The surface covered by this nanobody was a largely helical face of a STAS domain-containing protein, with exposed aliphatic and aromatic side chains bordered by charged ones. All effects on binding were estimated from structural models, and none was tested by experiment.

Target sequence: MRGIPIEEGKVRANSQISIRHEGDIAIFDITGYLTDASESTLTEAYAEDAVQGAGKLLLNFERRSFITSSGFGEIIKLLWRIRDRGQVLRVAHPSNQVRNIFNTIGLSQSIGVFASEAAALEDF

Starting nanobody: QLQLVESGGGLVQAGGSMRLSCAASGSIIGQLMGWHRQAPGKQRELVAAIILDITYYDDSVKGRFTISRDNTKNTVYLQMNSLKVEDTAVYYCARVDIARMRVDYWGQGTQVTVSS

Structure prediction before any mutation:
């Protein structure tokens, strides 16, 4: 089971993206499906004033997270927004699929990709 | 060194459709390509982008616009449906340096005018 709720549309305990703040770092904890049409999107998470005001962002892919093609579109949108504001992005714990796509499209040279949240926060 | 040439713009009534083309002078395989637009008095804004089969759309055009590519013709397309007066702008094709998320080549632009 990939952590997808059994009943479609009734996701009481399933938050695909939740936001934590550690100093100047906004951390997006990602579980389940990251898409452009889910009840939680990166666009909606980024809309918070505290996120837009942070200097640093971390995408933390928790267990059983999954990214669709449209979810990668949300990441591309995020990259434009953070560049416009001078924010810095790191990624923690990506699945092999996510890591391979990042490498293929050249993103891993422009963002830091780390095996764990602890590694991604070190010297961040 | 890369040249981008847009075509297909013009005048269209609201509710109508239009297809823009962007011919590149070299290979666009694996490149992050996008369409931006600039309405009078406004900043140039990203409309849609594509790399491989991954697409992005600004919320204002999602569901109405479709970006696509033909690698054999080195061409990027923007299919615009259900056009609104608010879509009136000069539309620019762009290649984005994905490592810096900055446009490194712009086309000349093509005017799209949507009349009510």
């Amino acid at each position: 089971m990939r952590g997808i709720p059994i009943e479609e549309g009734k996701v009481r305990a399933n938050s695909q993206i939740s936001i934590r703040h550690e100093g100047d770092i906004a951390i997006f904890d990602i579980t389940g499906y990251l898409t452009d049409a889910s009840e939680s999107t990166l666009t909606e998470a980024y809309a918070e004033d505290a996120v837009q005001g942070a200097g640093k962002l971390l995408l933390n892919f928790e267990r059983r997270s999954f990214i669709t093609s449209s979810g990668f579109g949300e990441i591309i949108k995020l990259l434009w927004r953070i560049r416009d504001r001078g924010q810095v992005l790191r990624v923690a714990h990506p699945s092999n699929q996510v890591r391979n796509i990042f490498n293929t499209i050249g993103l891993s040279q422009s963002i830091g990709v780390f095996a764990s949240e602890a590694a991604a926060l070190e010297d961040f | 060194q890369l040249q981008l040439v847009e075509s297909g713009g013009g005048l269209v009534q609201a509710g109508g459709s239009m297809r823009l083309s962007c011919a590149a002078s070299g290979s666009i395989i694996g490149q992050l390509m996008g369409w931006h637009r600039q309405a009078p008095g406004k900043q140039r804004e990203l409309v849609a982008a594509i790399i491989l089969d991954i697409t992005y759309y600004d919320d204002s055009v999602k569901g109405r616009f479709t970006i696509s590519r033909d690698n054999t013709k080195n061409t990027v397309y923007l299919q615009m449906n259900s056009l609104k007066v608010e879509d009136t702008a000069v539309y620019y094709c762009a290649r984005v340096d994905i490592a810096r998320m900055r446009v490194d080549y712009w086309g000349q632009g093509t005017q799209v005018t949507v009349s009510s």

Numbering is sequential along each chain and follows no antibody scheme. In the starting model, the binder's CDR2 placed I51 and L52 against target I105, I54 against F72 and I101, and Y56 against G73 and K77. CDR3 covered target L79, W80, R83, I105 and L107. From the framework, L46 also touched target W80, while D59 and K62 formed salt bridges with target K77 and D36, respectively. This design was the first reference, meaning the best design so far, from which each mutant was made. All replacements were in the binder.

The mutant carrying L52Y, A99L and M101E was predicted to be strongly deleterious. L52 had rested on target T104 and I105, A99 had grazed S110, and M101 had lain across L79, W80 and R83. No reliable pose emerged. A carboxylate against leucine and tryptophan was a plausible liability, although the two enlarged side chains may have contributed.

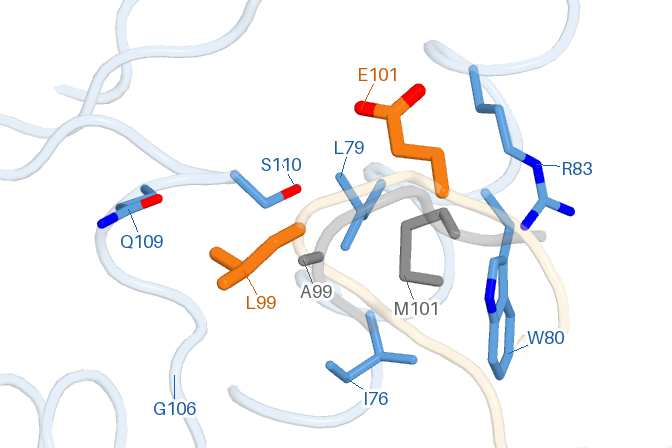
M101E and A99L near target L79, W80, R83 and S110, with old side chains in gray, new ones in orange and target residues in blue. Here and below, any dashes link polar atoms that lie close in one sampled model; only those that persist from model to model count as bonds in the text.

Pairing I98T with M101Y was also strongly disfavored by the calculation, which could not place the binder with confidence. Threonine offered less nonpolar surface where I98 had met target I105 and L107, and a rigid tyrosine ring may have fitted poorly where flexible methionine had lain along target W80.

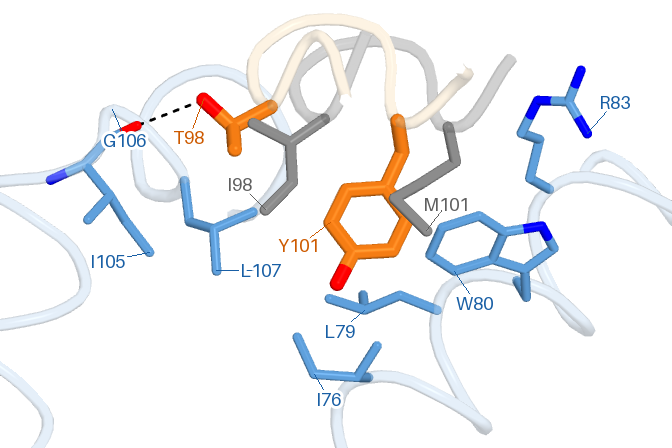
M101Y and I98T beside target L79, W80, R83, I105 and L107.

D53T, I98Y and A99F together were predicted to be highly deleterious. D53 had made a backbone hydrogen bond with target S69, while I98 and A99 sat by target L107 and S110. Two adjacent aromatic rings could have crowded this part of CDR3, but the model was too uncertain to show it.

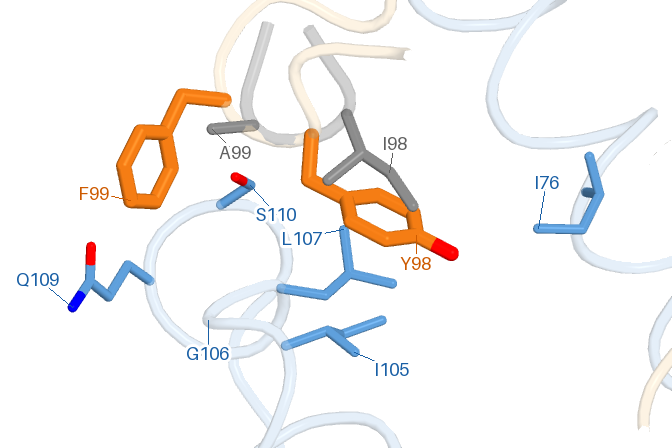
I98Y and A99F with target I105, L107, Q109 and S110.

The combination of Y57S and V96I was predicted to be beneficial and became the reference. Position 57 in CDR2 had no persistent target contact as either residue, whereas position 96 in CDR3 leaned on target W80 both before and after. Isoleucine's extra carbon may have covered the indole better, though the contacts did not reveal which replacement mattered.

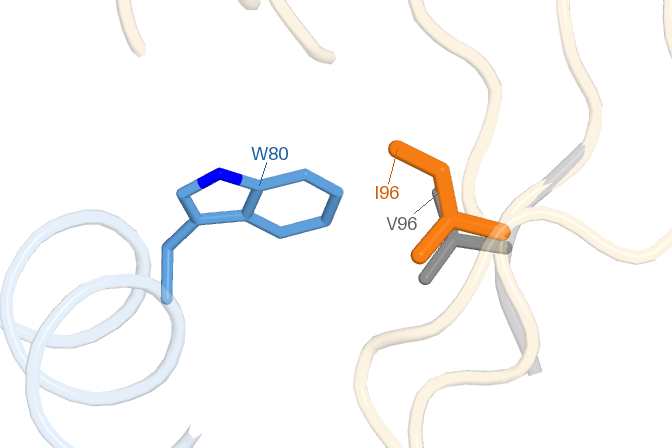
V96I beside target W80.

On that background, D53Y, Y56W and M101D were heavily disfavored, leaving no credible pose. The first two put larger rings where CDR2 had approached target S69, G73 and K77. The third substituted a short, charged side chain for methionine, probably giving up its nonpolar contact with target L79 and W80.

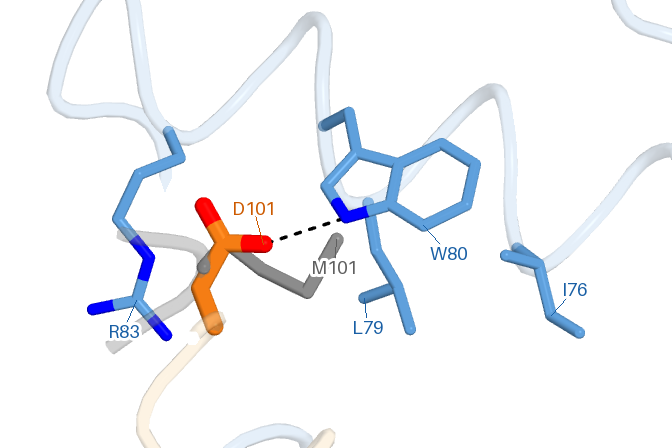
M101D with target I76, L79, W80 and R83.

S57E with M101E was predicted to be strongly deleterious, and again the binder's placement was unresolved. S57 had made no lasting target contact, so suspicion fell mainly on position 101. Glutamate might in principle have paired with target R83, but the neighboring L79 and W80 would offer little compensation for stripping water from its charge.

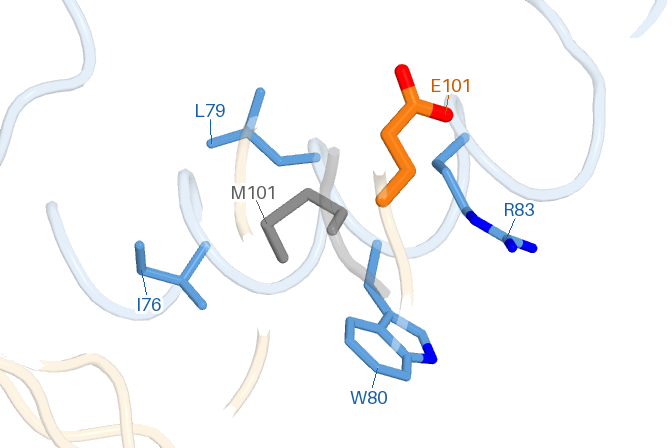
M101E, overlaid on the reference pose, near target L79, W80 and R83.

The calculation strongly favored the mutant with I29A, L52N and Y56F, and all three replacements passed into the reference. Position 29 in CDR1 had no stable target contact either way, and N52 only brushed target T104 and I105, where leucine had packed against I105. F56 kept tyrosine's contacts with target G73 and K77 and added I76. Backbone hydrogen bonds appeared from binder S57 to target K77 and from binder I98 to target S110, and binder R102 no longer sat close to the like charge of target R83. Losing the hydroxyl may have let the ring settle closer to the helix, though that change was not isolated.

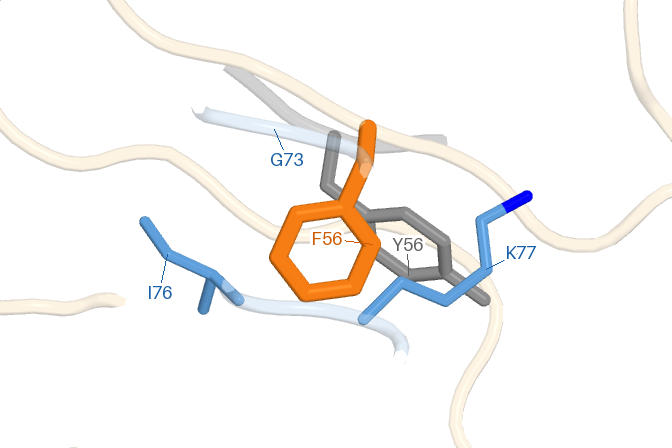
Y56F against target G73, I76 and K77.

Introducing L32R, N52S and R102K was predicted to be highly deleterious. In CDR1, L32 had only grazed target I76, whereas arginine hydrogen-bonded to the backbone of target T104 and I105. S52 and K102 remained marginal contacts. Binder I51 gained target I76, but I54 lost I105. The new hydrogen bonding perhaps failed to repay the cost of bringing a charge onto this nonpolar patch.

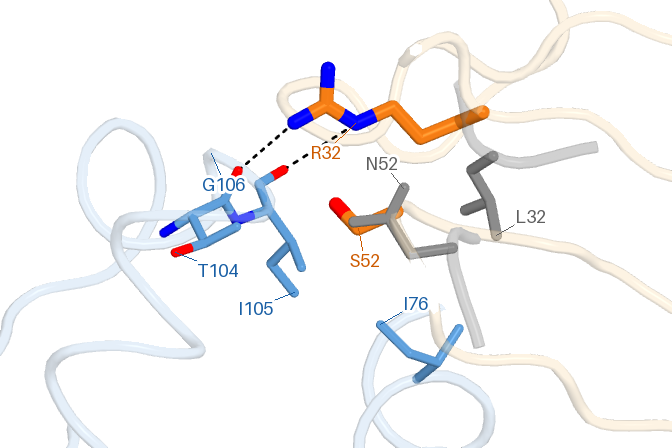
L32R and N52S near target I76, T104, I105 and G106.

F56Y combined with I96L was strongly disfavored and yielded no dependable pose. The hydroxyl returned to the ring that had contacted target I76, and the side chain against target W80 changed its branching. Since earlier references had docked with Y56, tyrosine alone seemed an incomplete explanation.

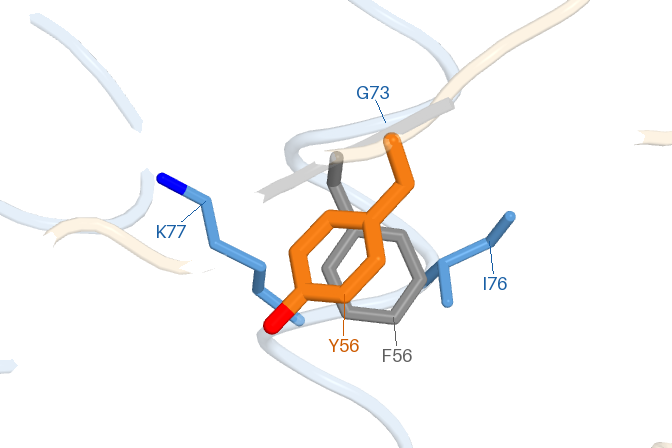
F56Y beside target G73, I76 and K77.

For F56R, S57V and A99V, the prediction was strongly deleterious, with no trustworthy complex. Arginine would have brought positive charge beside target K77 in place of a nonpolar ring. The valines could also have mattered, since S57 had made a backbone hydrogen bond with that lysine and A99 had rested on target Q109.

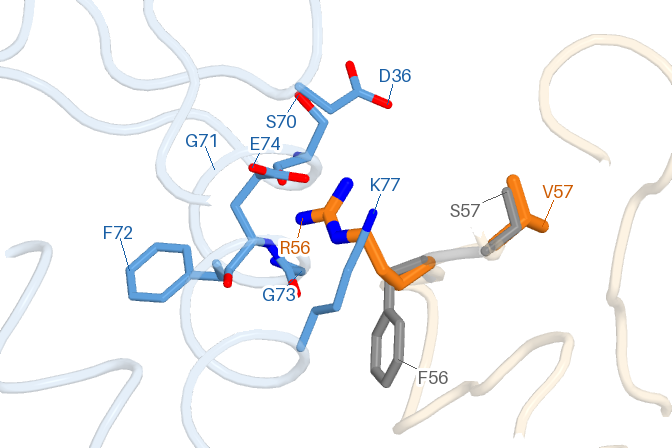
F56R and S57V, superimposed on the reference pose, with target D36, G73, E74 and K77.

The L32F and F56D mutant was likewise heavily disfavored and could not be positioned reliably. Despite the nearby target K77, aspartate was probably a poor substitute for a ring covering G73 and I76. Phenylalanine at binder position 32 added bulk near the same isoleucine, with unknown effect.

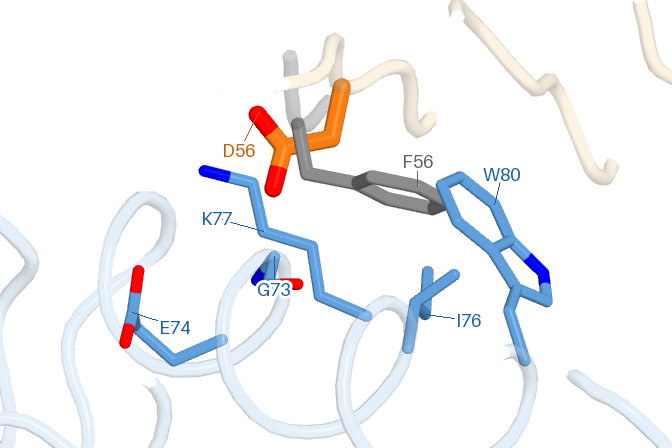
F56D among target G73, E74, I76, K77 and W80.

D53N with A99L was predicted to be deleterious. N53 preserved the backbone hydrogen bond with target S69, and L99 reached target S110 as well as Q109. However, binder I98 lost its backbone hydrogen bond with S110, and binder R102 again approached target R83. The larger residue at 99 may have gained contact by displacing CDR3.

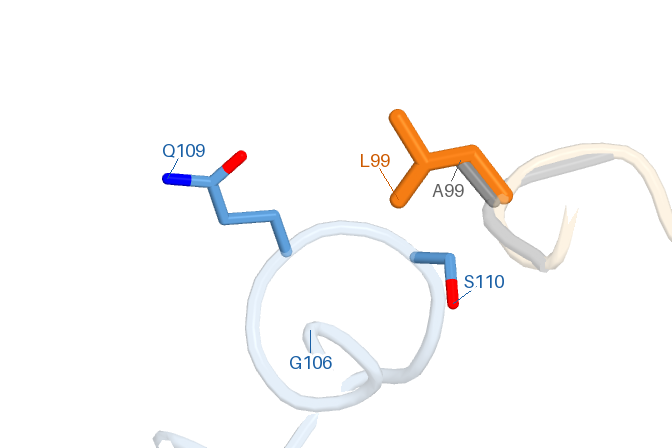
A99L next to target G106, Q109 and S110.

The calculation also disfavored N52L with M101I. L52 packed against target I105, as binder I98 now did, and isoleucine at 101 retained methionine's contacts with target L79, W80 and R83, including the backbone hydrogen bond. These contacts did not explain the decline, though a shorter, branched side chain might have fitted less snugly.

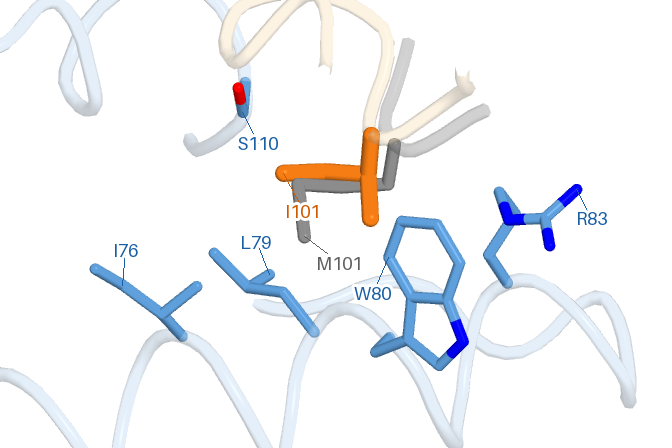
M101I with target L79, W80 and R83.

Combining F56V and V103L was predicted to be strongly deleterious. Position 103 in CDR3 still only skimmed target W80, while V56 kept target G73 and K77 but lost I76. Binder S57 lost its hydrogen bond with target K77, I54 left target I105, and D59 approached the like charge of target E74. Although binder I98 gained I105, the pattern suggested that valine was too short to seat CDR2 well.

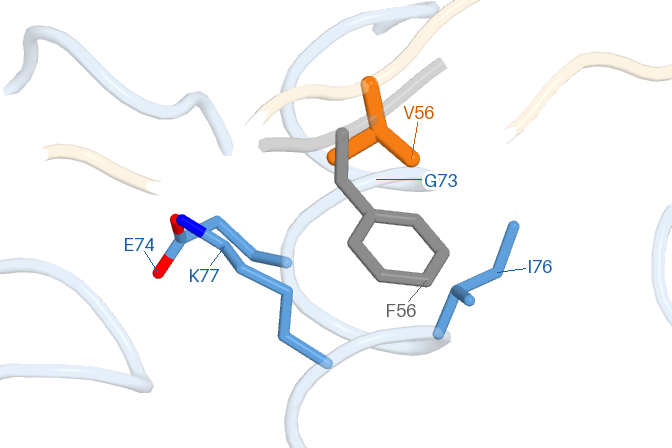
F56V near target G73, E74, I76 and K77.

F56Y together with A99R was disfavored. Tyrosine lost target I76, and the bond between binder S57 and target K77 disappeared too. R99 exchanged alanine's packing on target Q109 for glancing contacts with G106, Q109 and S110, while binder R102 moved near target R83. Either loop could have accounted for the loss.

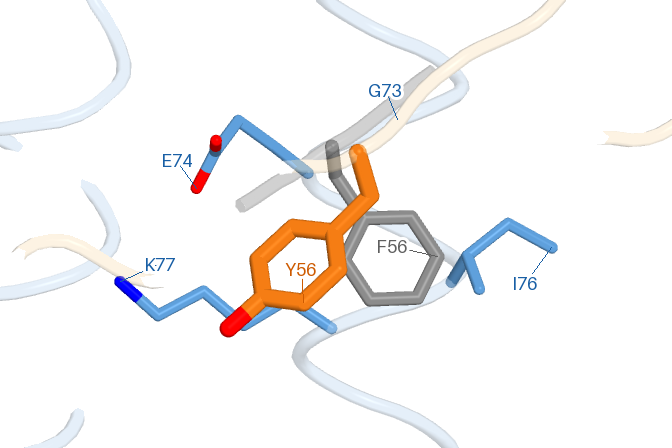
F56Y with target G73, E74, I76 and K77.

The mutant bearing D53S and F56Y was predicted to be highly deleterious. S53 retained only a light touch on target S69 in place of the backbone hydrogen bond. Y56 again missed target I76, and binder S57 again lost its bond with K77. A new backbone hydrogen bond from binder A99 to target S110 apparently did not offset these CDR2 losses.

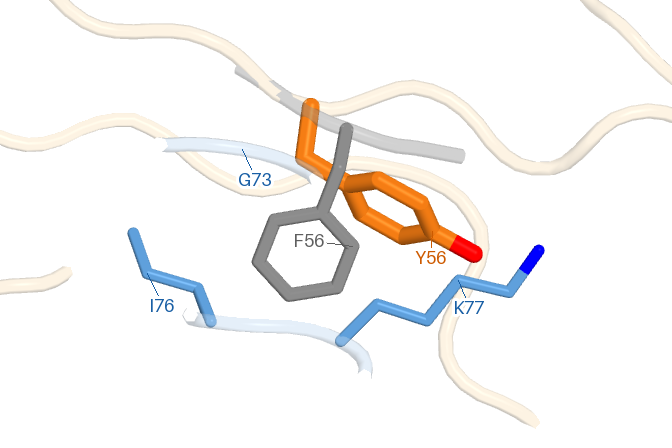
F56Y alongside target G73, I76 and K77.

N52L with F56L was favored by the calculation and became the reference. L56 held all of phenylalanine's partners, target G73, I76 and K77, so an aromatic ring was evidently unnecessary. L52 packed against target I105 where asparagine had merely brushed it, and binder I98 gained that contact too. Better nonpolar coverage was a reasonable explanation, although N52L had also appeared in a disfavored mutant and neither replacement was tested alone.

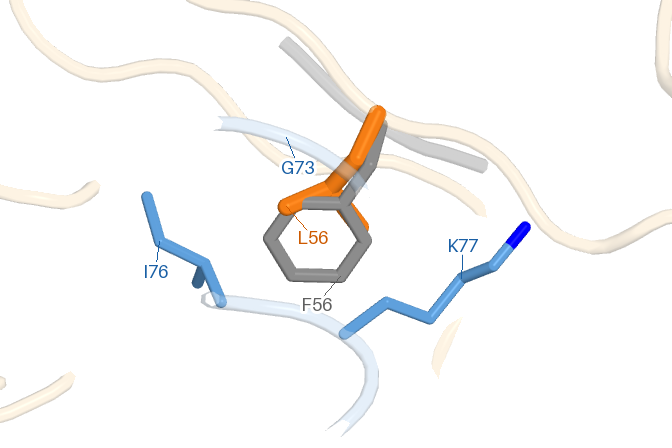
F56L against target G73, I76 and K77.

I51L and L56Y in combination were predicted to be strongly deleterious, with no convincing pose. Tyrosine at 56 had repeatedly failed to contact target I76, and moving the branch point at binder position 51 may also have disturbed packing on target I105.

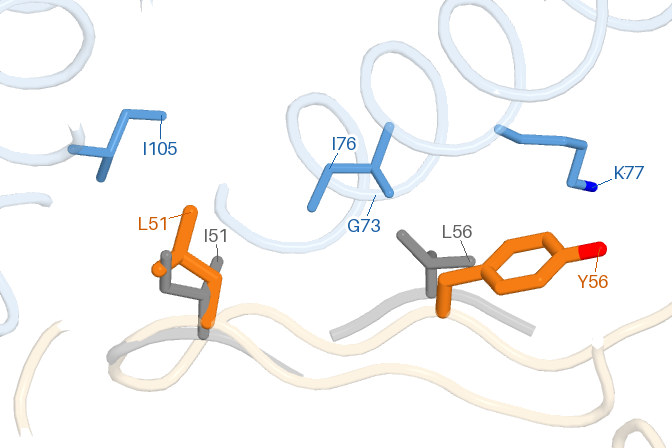
L56Y and I51L with target G73, I76, K77 and I105.

The calculation strongly disfavored the set of I51W, M101I and V103M, leaving the binding mode uncertain. Tryptophan may have been too large for the place I51 occupied on target I105, while the other two replacements reshaped the CDR3 surface facing target W80.

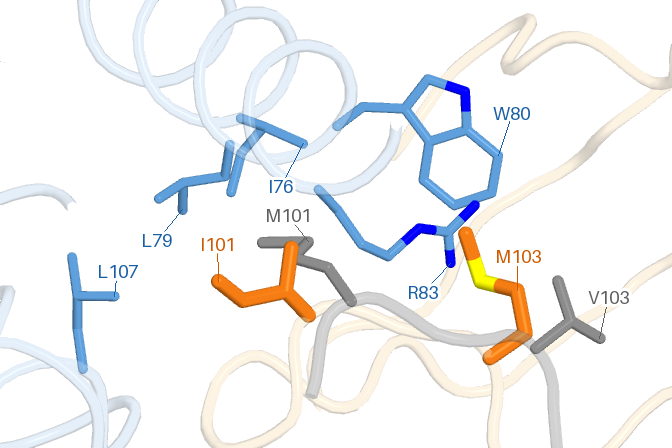
M101I and V103M near target L79, W80, R83 and L107.

The best design overall was therefore the reference produced by N52L and F56L, which was strongly favored over the start and had a confidently modeled interface. Its net replacements were I29A, Y56L, Y57S and V96I, position 52 having returned to leucine.

Final nanobody: QLQLVESGGGLVQAGGSMRLSCAASGSIAGQLMGWHRQAPGKQRELVAAIILDITLSDDSVKGRFTISRDNTKNTVYLQMNSLKVEDTAVYYCARIDIARMRVDYWGQGTQVTVSS

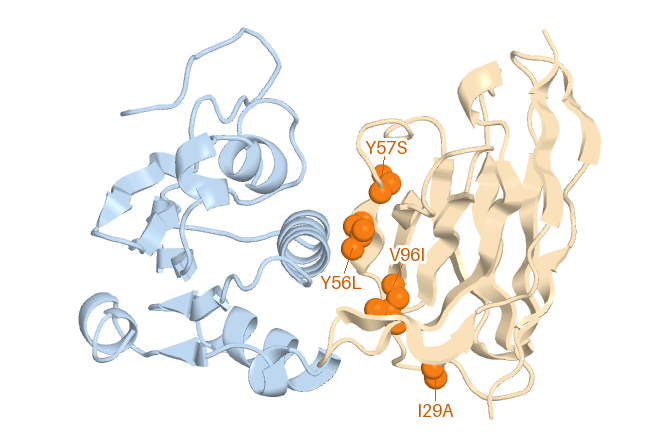
The final complex, with the target in pale blue, the binder in pale orange and side chains that differ from the start as orange spheres.

On this target, the predictions favored nonpolar side chains of moderate size on three neighboring patches. At target G73, I76 and K77, binder position 56 did best as leucine or phenylalanine, both of which reached I76. Around target I105, the favored design used I51, L52, I54 and I98. Around target W80, it used framework H36 and L46 together with I96 and a flexible M101. Polar contacts bordered these patches: backbone hydrogen bonds from binder D53 and S57 to target S69 and K77, and salt bridges from binder D59 and R102 to target K77 and D84.

The calculation disfavored mutants with charge at binder positions 32, 56 or 101, with valine, tryptophan or a restored tyrosine at 56, with aromatic bulk at 51, 52, 98 or 101, or with larger residues in place of A99. Because replacements always came in groups, these preferences remained inferences. Taken together, they favored covering the target's nonpolar surface while preserving the backbone hydrogen bonds of CDR2 and keeping like charges apart.